# Minibinder mutations against endoribonuclease YbeY

The target is endoribonuclease YbeY from unclassified Nitrospinota.

Target sequence: MQVMIQNHSRTKIDRQRVKRRVSHIFKKLGYLKSEISILFIDDIEMRVLNKRYRGKDKTTDVLSFSQIDGYKNSKLRTLNTELLLGDVVISVETAKRQAKERGHSFNREVLILLTHGILHLLGYDHEGDRKKAVEMRRKEKELMSLGVSELGS

Starting binder: MTKNEQIMFYRLLLYLYAIAAMLEGDPEKKRRYERAIEYVKRYMKENGLKAKTHEEAKVKGAS

Modelled complex:
Amino acid sequence: MQVMIQNHSRTKIDRQRVKRRVSHIFKKLGYLKSEISILFIDDIEMRVLNKRYRGKDKTTDVLSFSQIDGYKNSKLRTLNTELLLGDVVISVETAKRQAKERGHSFNREVLILLTHGILHLLGYDHEGDRKKAVEMRRKEKELMSLGVSELGS
Amino acid sequence: MTKNEQIMFYRLLLYLYAIAAMLEGDPEKKRRYERAIEYVKRYMKENGLKAKTHEEAKVKGAS
């Protein structure tokens, strides 16, 4: 497993927390040999990428650029080889605003957006297909959930 | 560096060049960024660093 992180923002990023979160997701989903890159940018830079690659002239919280054709290929999960999943790009400024709006830490918001972005790389989707949206939301909850004992300690 | 590590490194660099090119107001500096993008893409292709381009990749966004 390889996680390449580039922080092109002025906000400090807890790189070890990010790497641990990716490791947890990959272990739970069976992508133990997989590889991913993560880019942290500001809103101005995110607006550029969002306009250029999605045609939307506004910032957003996360973009995912997939190198695989989706999670439907069960052979990807059974391969014990290094698999490049793609890139996750996060706006730290949008993450800060969303953390405040949602009442949790910036670090927790980064981990939520990272989980969301990785699921997009794997072919999960929450737009246009109701069945896929329900499945993605369920998987997000599973990956972000803390057991009652973990919260109580 | 492995081939995948090189691919990841150059893809991150291409994002930054694309951002710089789009934000650059000086036509000559913008053209320099665009030439750097094409050089990196050609280098990757010629050296077997196979990956979808940003234009070819399926892109999804917004939580």

Every structure and binding outcome described here is a computational prediction, not a measurement.

## Candidate 1: isoleucine 7 to tryptophan

Mutating binder isoleucine 7 to tryptophan greatly reduces predicted binding. Ile7, in the first helix, rests against target Leu84, whereas the tryptophan variant cannot be placed reliably on the target. The large ring may not fit here. The starting binder remains the current lead.

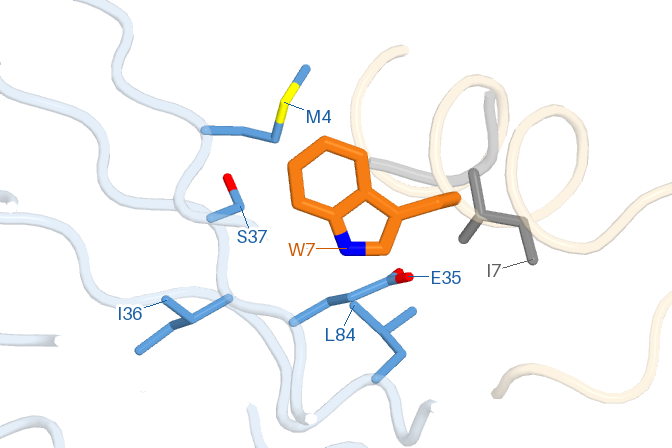
Isoleucine 7 (gray) to tryptophan (orange), with target Met4, Glu35, Ile36, Ser37 and Leu84 in blue. Throughout, dashed lines are the polar contacts of just the one model drawn; the text counts only contacts that most of the models share.

## Candidate 2: glutamate 5 to threonine, leucine 14 to isoleucine

With glutamate 5 changed to threonine and leucine 14 to isoleucine, both in the first helix, the binder ranks better. Glu5 only lies against target Gln2, while Thr5 hydrogen-bonds to it, a pairing suited to a small polar residue. Leu14 has no consistent partner, and Ile14 grazes target Tyr53.

Elsewhere, binder Leu12 gains target Gln6 and Leu39, and binder Glu34 replaces Glu55 in a salt bridge to target Arg52. Neither mutation can be credited alone, and both carry forward.

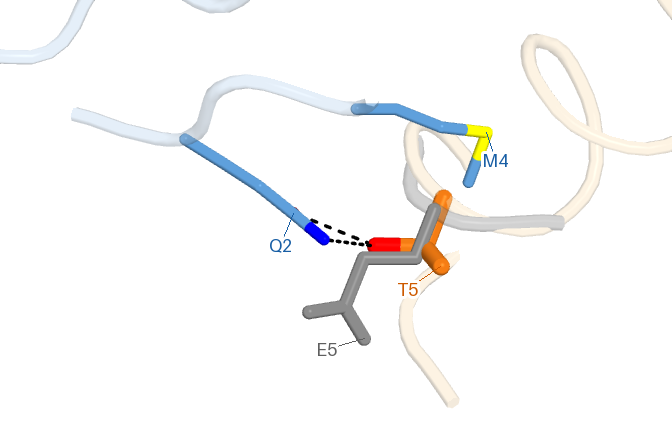
Glutamate 5 to threonine, beside target Gln2 and Met4.

## Candidate 3: lysine 52 to glutamate

Changing binder lysine 52 to glutamate ranks lower than the current lead. From its loop, Lys52 forms a salt bridge with target Asp69 and lies along target Gln67, hydrogen-bonding to it through the backbone. Glu52 only brushes target Ser66 and Gln67. Reversing the charge probably turns attraction to Asp69 into repulsion, and Lys52 stays.

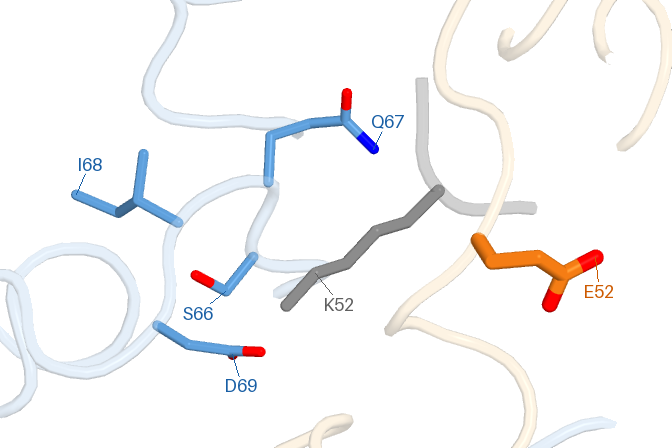
Lysine 52 to glutamate, with target Ser66, Gln67, Ile68 and Asp69.

## Candidate 4: tyrosine 17 to leucine

Predicted binding is improved by mutating binder tyrosine 17 to leucine. Neither residue keeps contact with the target, and binder Leu12 loses target Leu39, so the contacts do not explain the gain. Leucine may favor the first helix or fit better within the binder. This candidate becomes the current lead.

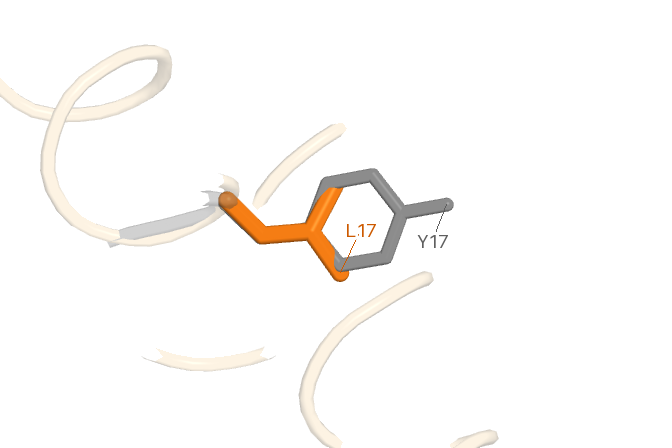
Tyrosine 17 to leucine, with no target residue near enough to draw.

## Candidate 5: glycine 61 to tyrosine

Mutating binder glycine 61 to tyrosine leaves predicted binding essentially unchanged. Gly61, in the binder's strand, skims target Arg54, Val62 and Leu63. Tyr61 leans on Arg54 and makes a backbone hydrogen bond to target His120. However, binder Ala62 and Ser63 lose hydrogen bonds to target His116 and Asp61, respectively, perhaps offsetting the gain. Gly61 is retained.

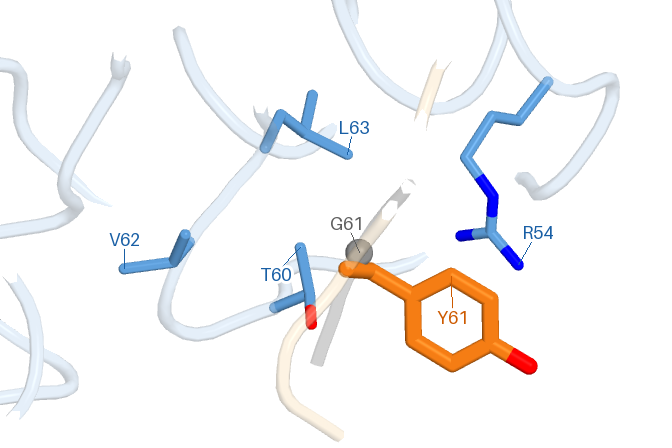
Glycine 61 to tyrosine, near target Arg54, Thr60, Val62 and Leu63.

## Candidate 6: asparagine 4 to arginine, serine 63 to arginine

Changing both asparagine 4 and serine 63 to arginine gives a binder predicted to bind more weakly. In the first helix, Arg4 replaces hydrogen bonds to target Glu35 and the Glu82 backbone with salt bridges to those residues. At the binder's tail, Arg63 reaches target Leu113 but loses serine's side-chain hydrogen bond to target Asp61 and sits near target Arg102. Repulsion between the arginines is plausible, although the mutations are not tested separately. Both are dropped.

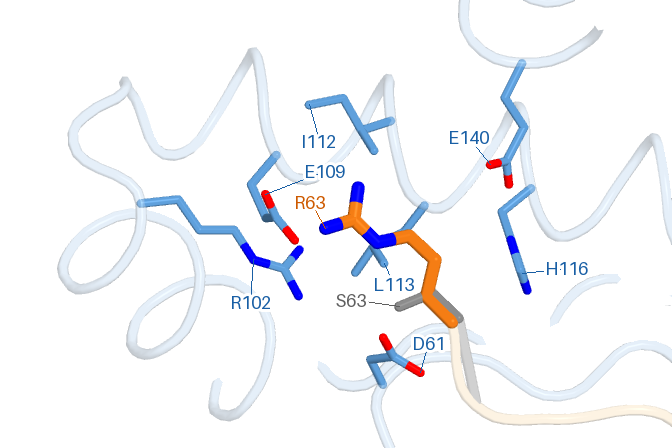
Serine 63 to arginine, among target residues including Asp61, Arg102, Leu113 and His116.

## Candidate 7: alanine 18 to leucine

The binder ranks about the same with alanine 18 mutated to leucine. Ala18, in the first helix, meets target Arg52, and the longer leucine also reaches target Tyr53. Losses elsewhere, including binder Met22 against target Lys51, may cancel the benefit. The current lead keeps Ala18.

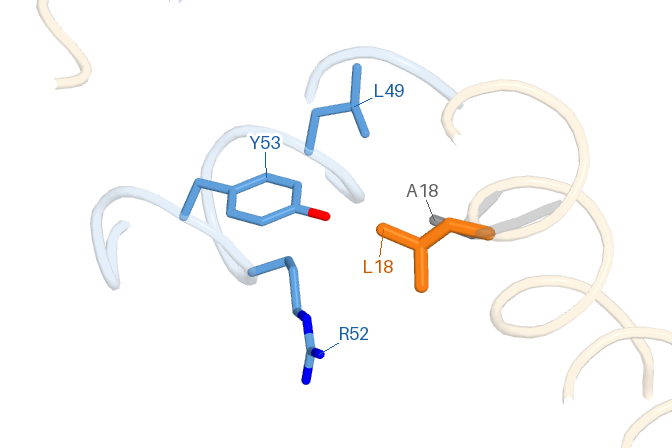
Alanine 18 to leucine, beside target Leu49, Arg52 and Tyr53.

## Candidate 8: lysine 52 to asparagine

Predicted binding is reduced when binder lysine 52 becomes asparagine. The salt bridge to target Asp69 and the backbone hydrogen bond to target Gln67 disappear, leaving faint contact with Gln67. Since a neutral residue also does worse, losing lysine's reach and charge seems costly even without repulsion. The mutation is discarded.

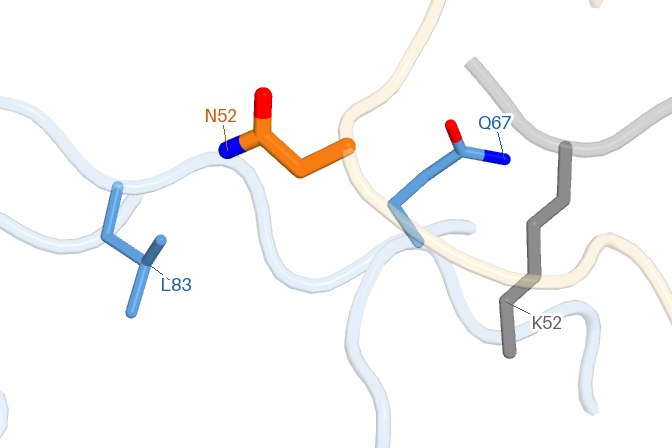
Lysine 52 to asparagine near target Gln67 and Leu83, with the old binder overlaid on the new pose.

## Candidate 9: lysine 58 to tyrosine

Mutating binder lysine 58 to tyrosine makes little difference to the ranking. In the loop before the strand, Lys58 shares a backbone hydrogen bond with target Ser66. Tyr58 has only glancing contact with target Ser64, Phe65 and Asp69, while binder Ile19 gains target Val48. The contacts do not clearly explain this tolerance. Lys58 stays.

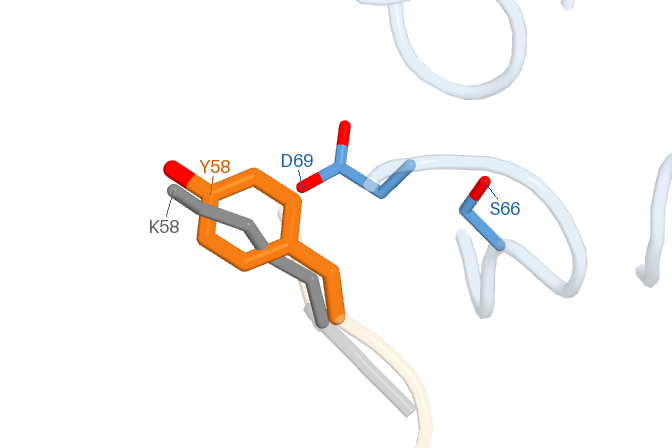
Lysine 58 to tyrosine, with target Ser66 and Asp69.

## Candidate 10: glutamate 55 to phenylalanine

With glutamate 55 changed to phenylalanine, the binder ranks worse. Either loop residue rests against target Tyr53, so the ring finds no new partner. Contacts shift along the first helix, where binder Leu12 trades target Gln6 for Leu39, but no clear cause emerges. Glu55 is kept.

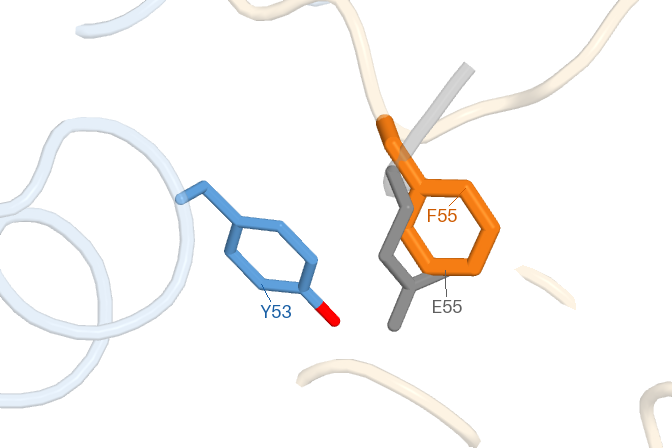
Glutamate 55 to phenylalanine, next to target Tyr53.

## Candidate 11: alanine 51 to glutamate

Changing binder alanine 51 to glutamate reduces predicted binding. Ala51 lightly contacts target Gln67 from the loop, whereas Glu51 has no lasting partner. A negative charge may be unfavorable beside binder Lys52 and its target partner Asp69. The current lead stands.

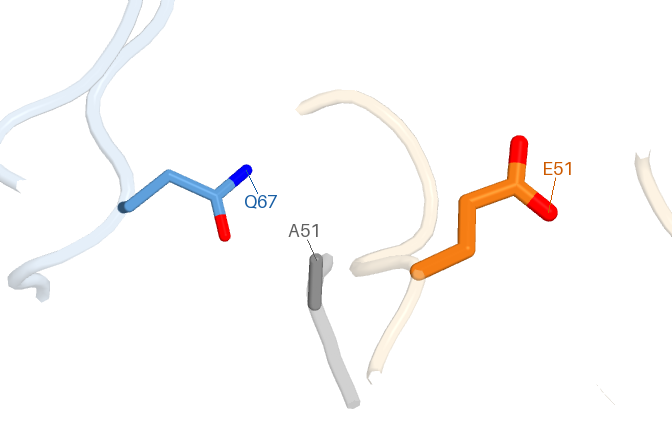
Alanine 51 to glutamate, near target Gln67.

## Candidate 12: isoleucine 14 to phenylalanine

The binder ranks far lower after mutation of isoleucine 14 to phenylalanine. Ile14 grazes target Tyr53, and Phe14 holds no steady contact. So small a loss does not explain the drop; the ring may instead disturb how the first helix fits within the binder. Ile14 remains.

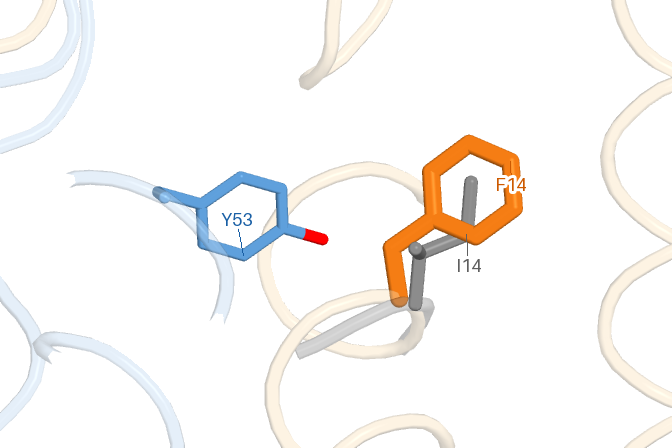
Isoleucine 14 to phenylalanine, with target Tyr53.

## Candidate 13: lysine 52 to arginine

Predicted binding is about unchanged when binder lysine 52 becomes arginine. Arg52 preserves the interactions with target Asp69 and Gln67 and adds hydrogen bonds to the backbone of target Ser66 and Ile68. Taken with the glutamate and asparagine results, this suggests that a long, positive side chain is what matters. The current lead keeps lysine.

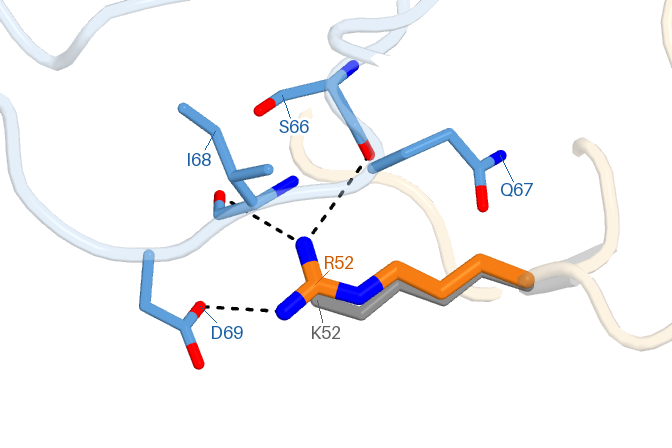
Lysine 52 to arginine, alongside target Ser66, Gln67, Ile68 and Asp69.

## Candidate 14: tyrosine 15 to threonine

With tyrosine 15 mutated to threonine, the binder is predicted to bind more tightly. From the first helix, Tyr15 contacts target Leu39, Leu49, Phe65 and Val89 and hydrogen-bonds to target Asp87. Thr15 retains only the leucines, but binder Leu12 and Leu16 now reach target Leu39, and binder Arg11 meets target Gln67. The smaller residue may let the helix settle more comfortably, despite having fewer contacts itself. This candidate becomes the current lead.

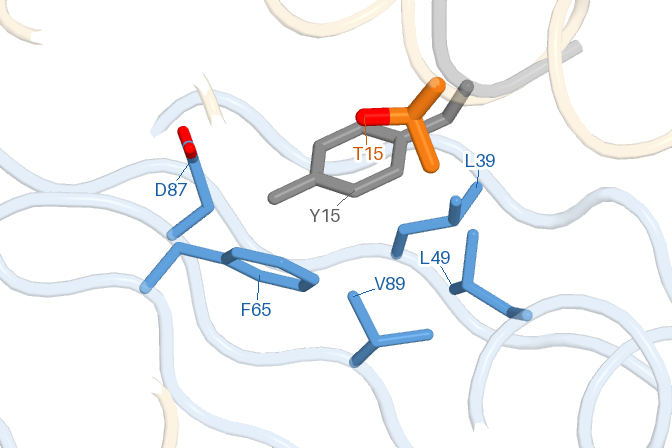
Tyrosine 15 to threonine, among target Leu39, Leu49, Phe65, Asp87 and Val89.

## Candidate 15: isoleucine 19 to leucine

Mutating binder isoleucine 19 to leucine ranks worse. Ile19, also in the first helix, nestles against target Ile41, Glu45 and Leu49. Leu19 misses Ile41, and neighboring binder Ala18 loses target Arg52 and Tyr53. Isoleucine and leucine are the same size, so branching probably matters. Ile19 stays.

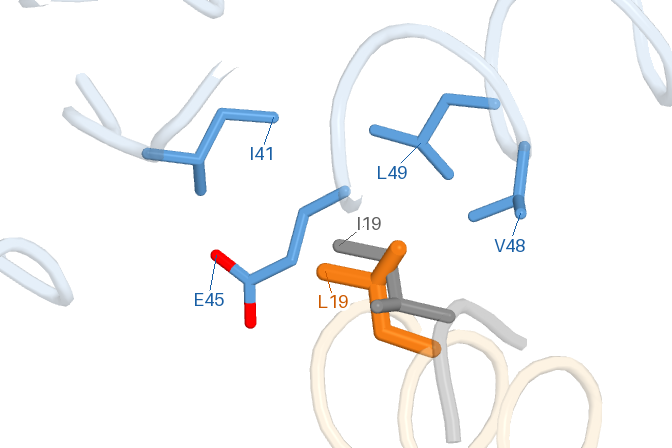
Isoleucine 19 to leucine, with target Ile41, Glu45, Val48 and Leu49.

## Candidate 16: isoleucine 19 to arginine

Predicted binding is sharply reduced by changing binder isoleucine 19 to arginine. Where isoleucine fits against target Ile41, Glu45 and Leu49, arginine yields no trustworthy binding arrangement. A long, charged side chain likely suits this mostly nonpolar patch poorly, even with Glu45 nearby. The mutation is dropped.

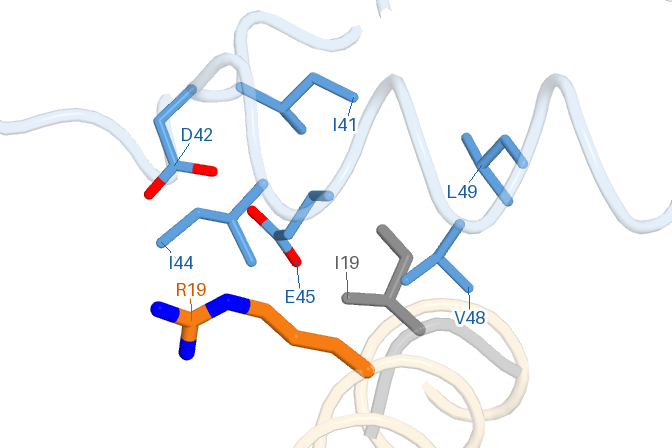
Isoleucine 19 to arginine, near target Ile41, Asp42, Ile44, Glu45, Val48 and Leu49.

## The final design

Candidate 14 is the best overall, ranking far higher than the start, with a confidently predicted interface. It carries glutamate 5 to threonine, leucine 14 to isoleucine, tyrosine 15 to threonine and tyrosine 17 to leucine.

Final binder: MTKNTQIMFYRLLITLLAIAAMLEGDPEKKRRYERAIEYVKRYMKENGLKAKTHEEAKVKGAS

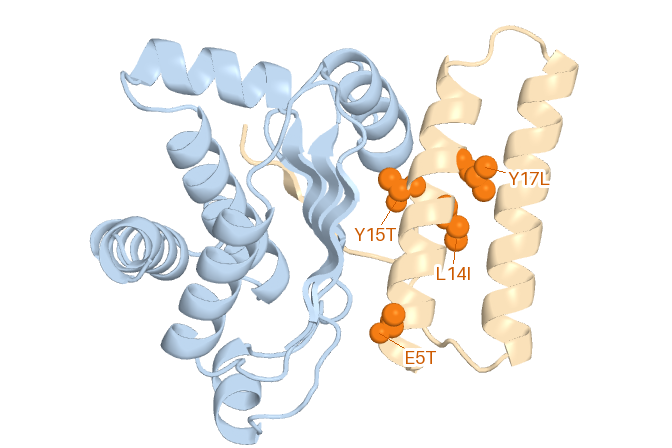
The final complex, with the target pale blue, the binder pale orange and the side chains that differ from the start as orange spheres.

## What the predictions favor for YbeY

The predictions favor a helix with a largely nonpolar face of moderately sized side chains. Binder Ile7 and Met8 cover target Leu84; binder Leu12, Thr15 and Leu16 gather around target Leu39; and binder Ile19, Met22 and Leu23 span the target patch of Ile41, Ile44, Val48 and Leu49. Among the residues tried, isoleucine is preferred at binder positions 7 and 19, threonine at 15, and leucine at the noncontacting position 17.

Polar contacts border this face, with binder Asn4, Thr5, Arg11 and Glu34 pairing with target Glu35, Gln2, Asp87 and Arg52, respectively. Binder position 52 favors lysine or arginine, although the final model shows its contact with target Gln67 without the Asp69 salt bridge. Binder Lys58, Lys60 and Ala62 pair backbone to backbone with target Ser66, Ser64 and Val62.

In the binder, the predictions argue most strongly against tryptophan at 7, phenylalanine at 14 and arginine at 19. They also disfavor leucine at 19, glutamate at 51 or 52, asparagine at 52, phenylalanine at 55, and arginines at 4 and 63 together. The bulkier residues tried at 18, 58 and 61 bring no predicted gain.